# Fitting a helical minibinder to MSMEG_5035

A small helical protein has to cover exposed greasy side chains without stranding the polar groups between them. That is the problem on UPF0311 protein MSMEG_5035, from Actinomycetota, where the site spans several strands, a helix and nearby loops. Nothing here is measured: the structures are predicted, and each effect is judged from the predicted interface.

Target sequence, possibly one domain of the protein: MITTTLVGIDAVPAFEHLLDIRIAFTDVHIFNTPTGMRLTYVIDHGRCVGPRIAADVLPGGGDWVVFGSDRVARLDVRATLRTDDGALIHLTNTGRVQMDKQASDRLMAGELIGHEQMHARSSPLFETDDERYRWLNATHTVALHQLSLSEVQYRVFAVR

Starting binder, 64 residues: MTRAERRLILIVLGYEFGVPDDEETVSEIISAINRSKRGELTEEQAERHAKRFRRKLEEYRRRQ

The two are predicted to dock like this:
């Protein structure tokens, strides 16, 4: 990292573990488009757990992935969460995934690809009007990923 | 999703992450996946496609 003060900020953001998300998919639809090969992952169910929240990932969401000519998979997740105490939360997540030859070979073999075996990052955002969880609306995040064909796992950190 | 479809999907991901610009092969794999989803291939036929495409990918990677 280049340390500069162009804008008068020399701080480095701190991160705090916010929650983990695991999502299982029932299917994936694959097809070419002019913008690249697309995958539509169909969410079956999932779980979201952190120090301040426990929720299910409801069916009906997905991940609308496109591969660019640069071999970067561009993730576009939309889903609804229902907390154990009944709140509804909208999840939006955009991300980027890049794998080298070794990681892609392991994925092809059906393995779960660990967060250190690829470059995969996203910024999940949450929206809700439930008083118990409105603190999520202003929270910016970074996530680390682990994935296979049938599931994705996110470890999500709030930017302090 | 069948076992053969899963293998074909995993193979096409291997191509997209690791093989330079082989749009023809990717399109062939996508076609096989979609024929399988439409019931136009038996499991055995889809497995033969998967084996062929996997071997081709392995040959490419061996040259790298």
């Amino acid at each position: 990292m280049i340390t500069t003060t162009l804008v008068g900020i020399d701080a480095v953001p701190a991160f705090e573990h916010l929650l983990d998300i695991r999502i299982a998919f029932t299917d994936v639809h694959i097809f070419n488009t002019p913008t690249g090969m697309r995958l539509t992952y169909v969410i079956d169910h999932g779980r979201c757990v952190g120090p301040r929240i426990a929720a299910d990932v409801l069916p009906g969401g997905g991940d609308w992935v496109v591969f660019g000519s640069d071999r970067v998979a561009r993730l576009d997740v939309r889903a609804t969460l229902r907390t154990d105490d009944g709140a509804l939360i909208h999840l939006t997540n955009t991300g980027r995934v890049q794998m080298d030859k070794q990681a892609s070979d392991r994925l092809m073999a059906g393995e779960l690809i660990g967060h250190e075996q690829m470059h995969a990052r996203s910024s999940p955002l949450f929206e809700t009007d439930d008083e118990r969880y409105r603190w999520l609306n202003a929270t910016h995040t970074v996530a680390l990923h682990q994935l296979s064909l049938s599931e994705v796992q996110y470890r999500v950190f709030a930017v302090r | 999703m069948t076992r053969a479809e899963r293998r074909l999907i995993l193979i096409v991901l291997g191509y997209e992450f690791g093989v330079p610009d082989d749009e023809e092969t990717v399109s062939e794999i996508i076609s096989a996946i979609n024929r399988s989803k439409r019931g136009e291939l038996t499991e055995e036929q889809a497995e033969r496609h998967a084996k062929r495409f996997r071997r081709k990918l392995e040959e490419y990677r061996r040259r790298q």

Each round mutates the reference, the best binder so far, beginning with this three-helix design.

Round 1. The first variant is p.Leu13Ser + p.Gly18His. In the binder's first helix, Leu13 rests against target Leu39, Phe67 and Leu107, while Gly18 has no steady partner. The variant ranks lower and is dropped. It has no reliable predicted pose, so lost hydrophobic packing is only a possible explanation.

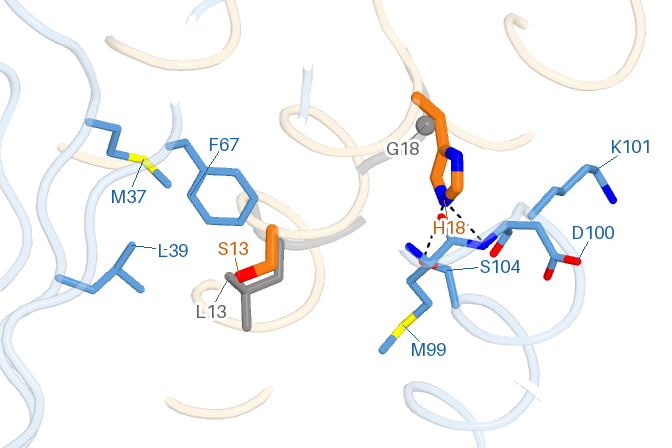
Site of p.Leu13Ser + p.Gly18His near target Leu39, Phe67 and Ser104, with old side chains gray, new ones orange and target residues blue. Here and below, any dashes link polar atoms that lie close in one sampled model; only those that persist from model to model count as bonds in the text.

Round 2. In p.Arg6Lys + p.Arg7Leu + p.Gly18His, only Arg6 starts with a steady contact, to target Leu149. The ranking hardly moves, and the reference stays. Lys6 keeps that contact, Leu7 grazes target Met108, and His18 hydrogen-bonds to target Ser104 and the Met99 backbone. Losses elsewhere, including binder Arg61's bond to Ser104, may cancel the gains.

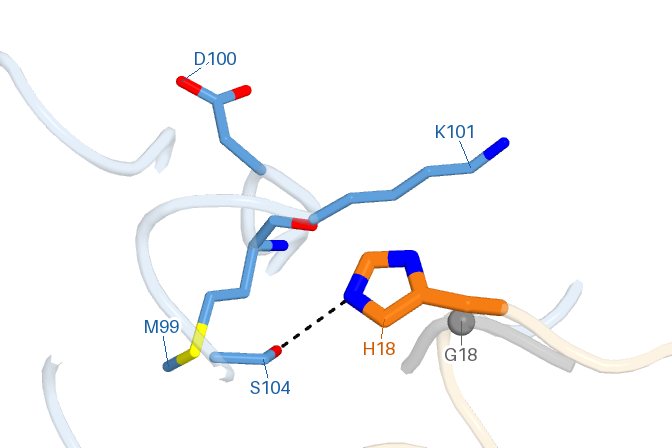
Site of p.Gly18His, with target Met99, Asp100, Lys101 and Ser104.

Round 3. Next, p.Leu13Ser + p.Gly18His + p.Arg61Trp adds a third-helix mutation to the first pair. Arg61 forms a salt bridge with target Asp105 and hydrogen-bonds to Ser104 and the Lys101 backbone. This design comes out far ahead in the prediction and becomes the reference. Trp61 lies against target Lys101, Asp105 and Met108, His18 bonds to Ser104, and Ser13 touches Phe67. Only Trp61 separates this from round 1, so it makes the difference in this background, probably by covering the target helix with its broad ring.

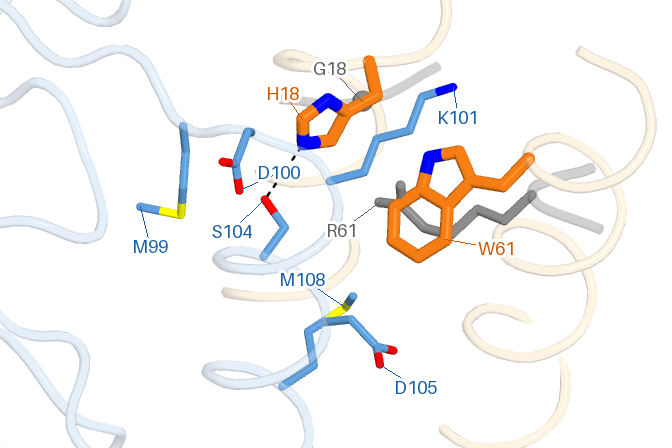
Sites of p.Arg61Trp and p.Gly18His, with target Lys101, Ser104, Asp105 and Met108.

Round 4. With p.Arg7Leu + p.Ala32Val, the residues replaced are Arg7, hydrogen-bonded to the target's Met108 backbone, and Ala32, a second-helix residue with no steady target contact. The pair ranks higher, and both are carried forward. Leu7 packs against Met108 while binder Arg54 picks up a bond to that backbone, so the site seems to gain nonpolar cover without losing a polar partner. Val32 makes no lasting contact, though an indirect contribution is possible.

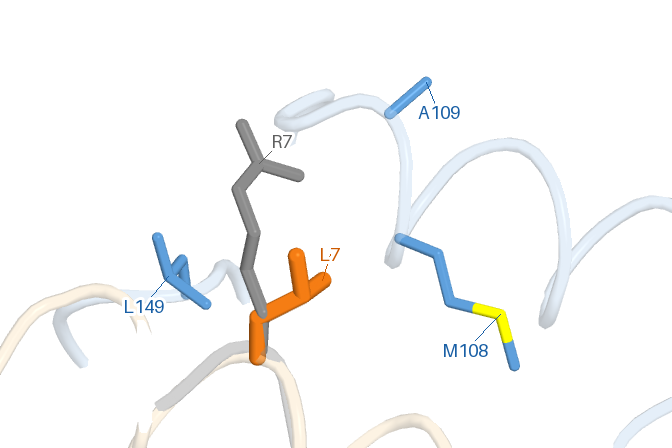
Site of p.Arg7Leu, with target Met108, Ala109 and Leu149.

Round 5. Binder Glu16 lies on target Met37 and Phe67, and Val26 brushes Asn32 and Met37. After p.Glu16Asn + p.Val26Leu, the design is expected to be a weaker binder and is set aside. Asn16 keeps both neighbors, but Leu26 makes no steady contact, and binder Ser27 loses its hydrogen bond to target Asn32. The second helix may sit less well.

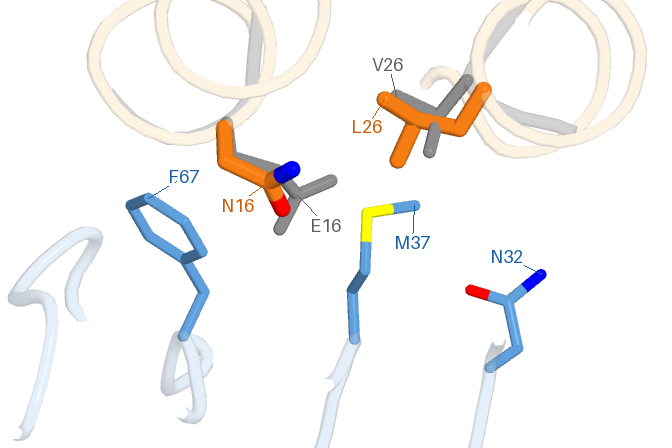
Sites of p.Glu16Asn + p.Val26Leu, with target Asn32, Met37 and Phe67.

Round 6. The pair p.Leu10Phe + p.Arg54Met alters Leu10, which touches target Leu107 and Leu149, and Arg54, which has a salt bridge to Asp105 and bonds to the Asp105 and Met108 backbones. It comes out behind in the prediction. Phe10 reaches further, to target Leu147 and Ser148, but Met54 retains only packing against Met108. The lost polar bonds may outweigh the added surface, or the ring may be too bulky.

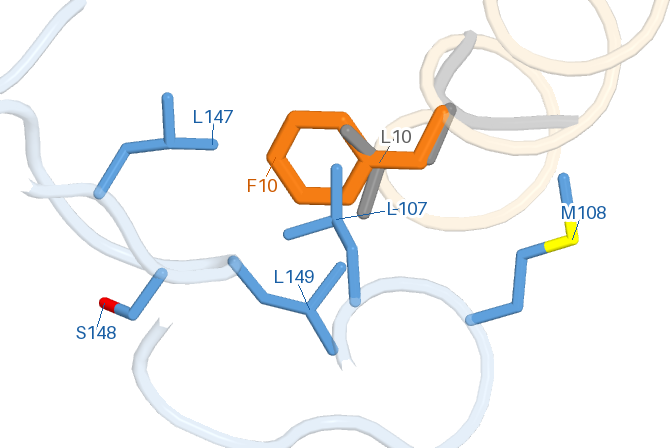
Site of p.Leu10Phe, with target Leu107 and Leu147 to Leu149.

Round 7. Now comes p.Phe17Leu + p.His18Asn + p.Trp61Lys. Phe17 nestles among target Phe67, Ala73, Val97, Gln98 and Met99, while His18 and Trp61 lie against Lys101, Ser104 and their neighbors. A much weaker binder is expected. Leu17 reaches only Phe67, Lys61 only Lys101, and Asn18 trades the Ser104 bond for backbone bonds. Removing the rings probably costs close packing, though the blame cannot be divided.

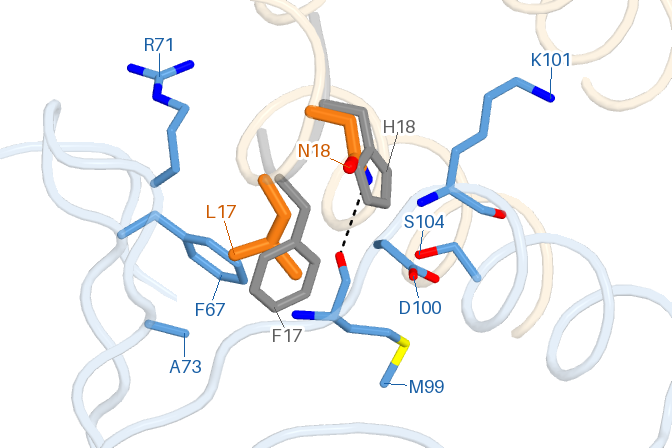
Sites of p.Phe17Leu and p.His18Asn, with target Phe67, Met99, Lys101 and Ser104.

Round 8. In p.Ile11Tyr + p.Glu16Asp + p.Gln64Ser, the outgoing Ile11 touches target Met108, Glu16 touches Met37 and Phe67, and the terminal Gln64 skims Lys101. The variant ranks far lower. With no dependable pose, contacts cannot explain this, although tyrosine could crowd Met108 and aspartate is a poor helix former.

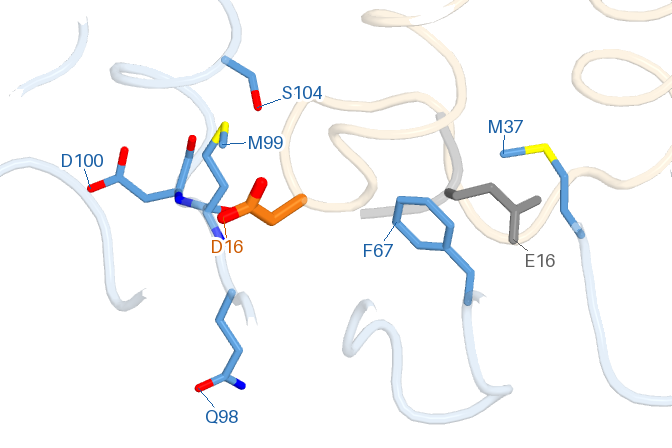
Site of p.Glu16Asp, overlaid on the reference's pose, with target Met37 and Phe67.

Round 9. Adjacent residues change in p.Phe17Ile + p.His18Tyr + p.Val19Tyr: Phe17 in its hydrophobic patch, His18 bonded to target Ser104, and Val19, a loop residue grazing target Arg71. The prediction puts this far behind. Ile17 contacts Phe67 and Arg71 but leaves the rest of the patch, Tyr18 bonds to the target backbone instead of Ser104, and Tyr19 finds no partner. A short, branched side chain seems unable to span what phenylalanine covers.

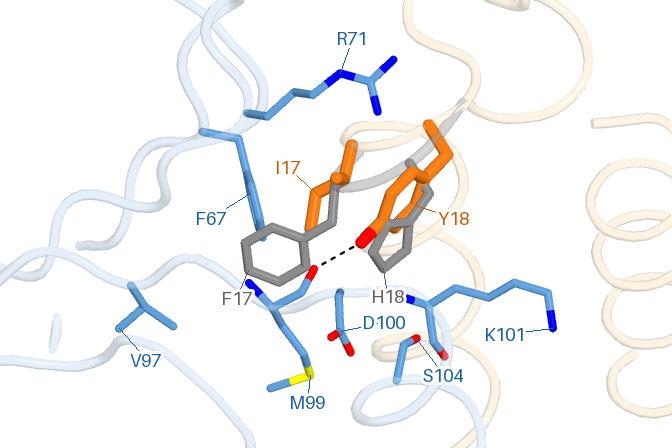
Sites of p.Phe17Ile and p.His18Tyr, with target Phe67, Arg71, Val97, Met99 and Ser104.

Round 10. The mutations p.His18Gly + p.Trp61Arg restore starting residues where His18 and Trp61 meet target Asp100, Lys101, Ser104 and Asp105. This ranks lower, so both rings stay. Arg61 regains its salt bridge and hydrogen bonds, but Gly18 merely brushes target Arg71. Together, the rings appear to offer more than those exposed polar bonds, which must compete with water.

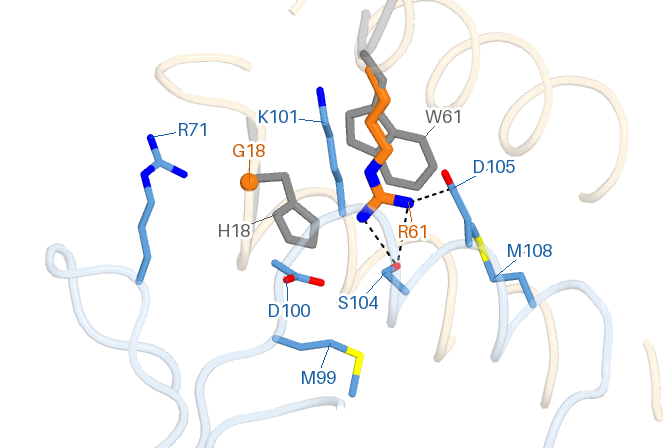
Sites of p.His18Gly + p.Trp61Arg, with target Arg71, Lys101, Ser104 and Asp105.

Round 11. Besides Phe17 in its patch and Trp61 on the target helix, p.Phe17Trp + p.Lys37Tyr + p.Trp61Asp replaces second-helix Lys37, which pairs with target Asp27 and bonds to the Val28 backbone. The result is expected to be a far weaker binder, and no convincing pose emerges. Crowding at 17, a lost salt bridge and repulsion between Asp61 and target Asp105 are all plausible.

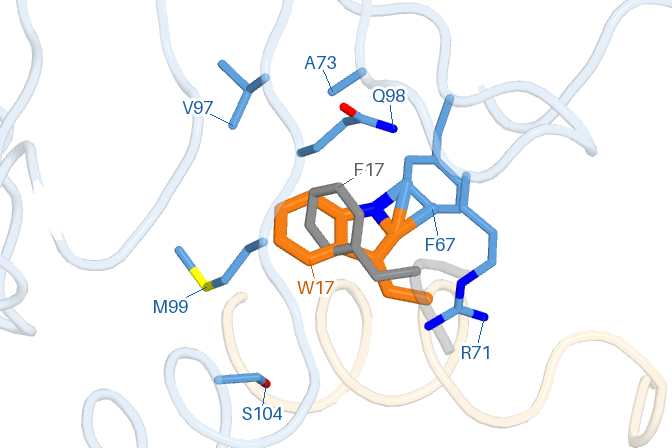
Site of p.Phe17Trp, with target Phe67, Ala73, Val97 and Met99.

Round 12. Before p.Arg6Glu + p.Ser13Thr + p.Lys37Ser, Arg6 bonds to the target's Phe25 backbone and touches Leu149, Ser13 touches Phe67, and Lys37 holds Asp27. The variant ranks much lower. Thr13 still meets Phe67, but Glu6 keeps only Leu149, Ser37 loses touch with the target, and binder Met1's backbone bond to target Thr26 disappears. Losing positive charge near Asp27 probably loosens this edge of the interface.

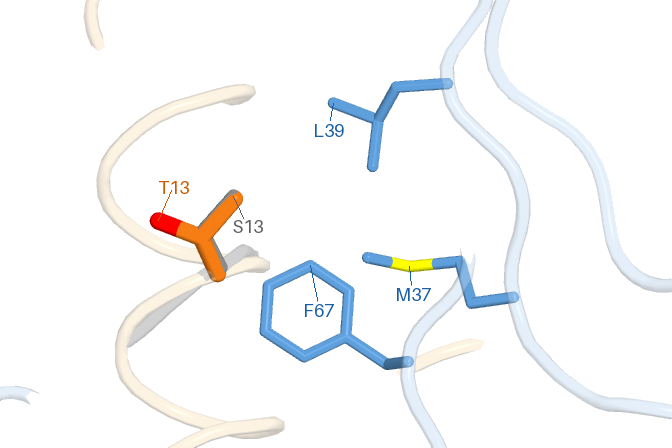
Site of p.Ser13Thr, with target Met37, Leu39 and Phe67.

Round 13. With p.Phe17Met + p.Glu58Ser, the binder swaps the ring beside target Phe67 and removes a negative charge close to target Asp105. The two designs come out about level, leaving the reference in place. Met17 contacts Phe67 and Met99, and Ser58 only skims Asp105. Flexible methionine may be a fair substitute, or relief of charge repulsion may mask a cost.

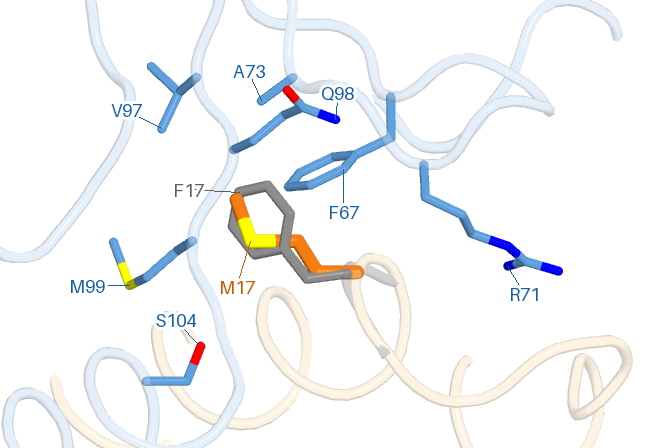
Site of p.Phe17Met, with target Phe67, Ala73, Val97 and Met99.

Round 14. In the first helix, p.Leu10Ala + p.Gly14Ala replaces Leu10, against target Leu107 and Leu149, and Gly14, which scarcely reaches Met108. This comes out ahead in the prediction and is the new reference. Ala10 keeps Leu107, Ala14 packs against Met108, and binder Arg6 bonds to the Leu149 backbone. Small side chains may let the helix settle closer, and alanine favors a helix more than glycine does, but neither mutation is tested alone.

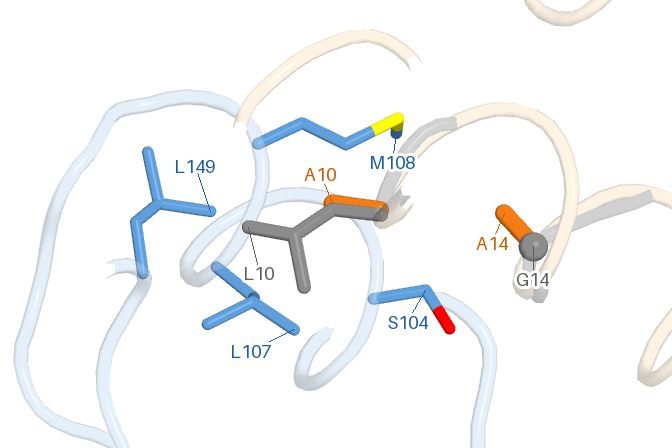
Sites of p.Leu10Ala + p.Gly14Ala, with target Leu107, Met108 and Leu149.

Round 15. The pair p.Ile11Val + p.Glu16Ala trims Ile11, on target Met108, and Glu16, which touches Met37 and Phe67 and makes a backbone hydrogen bond with Arg71. The ranking is essentially unchanged, and neither is adopted. Val11 still reaches Met108 and Ala16 still reaches Phe67, suggesting that the charge at 16 is dispensable.

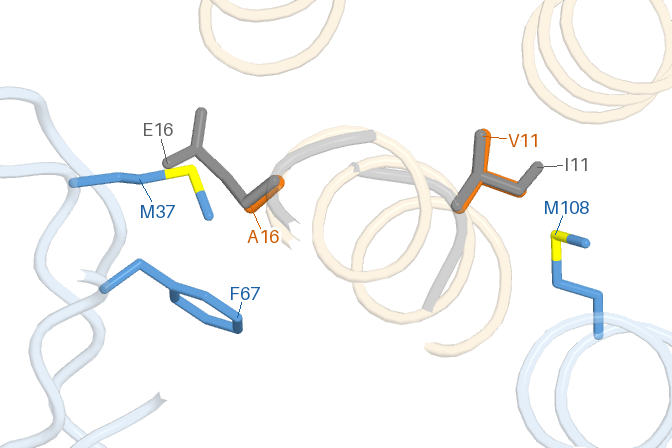
Sites of p.Ile11Val + p.Glu16Ala, with target Met37, Phe67 and Met108.

Round 16. In p.Glu16Gln + p.Phe17Val + p.Val19Asp, Glu16 and Phe17 both start against target Phe67, with Val19 just touching Arg71. A weaker binder is predicted, so the reference stands. Gln16 keeps its packing without the Arg71 bond, Asp19 finds no partner, and Val17 touches only Phe67. Leaving target Val97 and Met99 uncovered is a likely contributor.

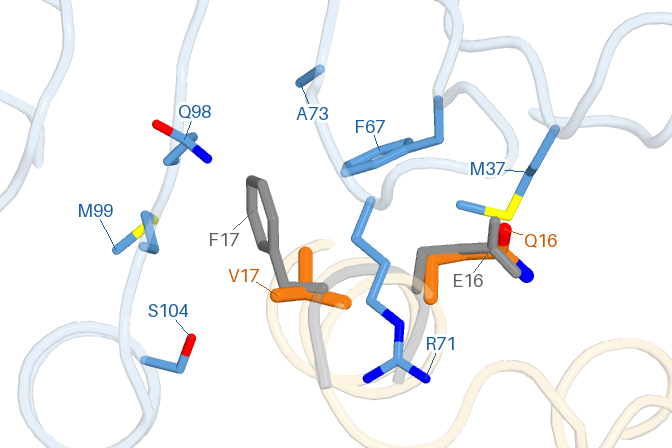
Sites of p.Phe17Val and p.Glu16Gln, with target Met37, Phe67, Arg71 and Met99.

The best design is that of round 14, carrying p.Arg7Leu + p.Leu10Ala + p.Leu13Ser + p.Gly14Ala + p.Gly18His + p.Ala32Val + p.Arg61Trp. It ranks far higher than the start, with a confidently predicted interface.

Final binder: MTRAERLLIAIVSAYEFHVPDDEETVSEIISVINRSKRGELTEEQAERHAKRFRRKLEEYWRRQ

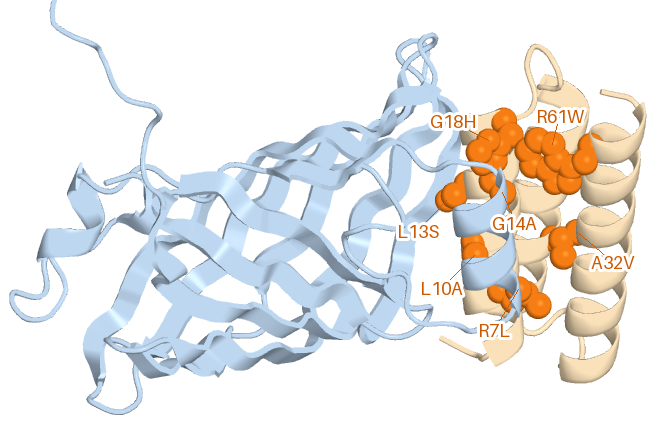
The final complex, with the target pale blue, the binder pale orange and side chains that differ from the start as orange spheres.

What does this target want? The predictions favor a first helix with small side chains at 10 and 14 and aliphatic ones at 7 and 11, facing target Leu107 and Met108. Binder Ile9, Val12 and Ile30 cover the hydrophobic strands, though they are never varied. At 17, the preference is for a nonpolar side chain reaching from target Phe67 to Met99: phenylalanine, or perhaps methionine. Trp61 on the target helix has the clearest individual support, in the company of Ser13 and of His18, which bonds to target Ser104.

Around this core, the predictions favor keeping binder Lys37 opposite target Asp27, Arg54 opposite Asp105, and Arg6 within reach of the target backbone. They discourage shorter aliphatic residues or tryptophan at 17, large rings at 10 and 11, and charged replacements for Trp61. Each of these warnings comes from mutations made in combination, so none is established for a single position.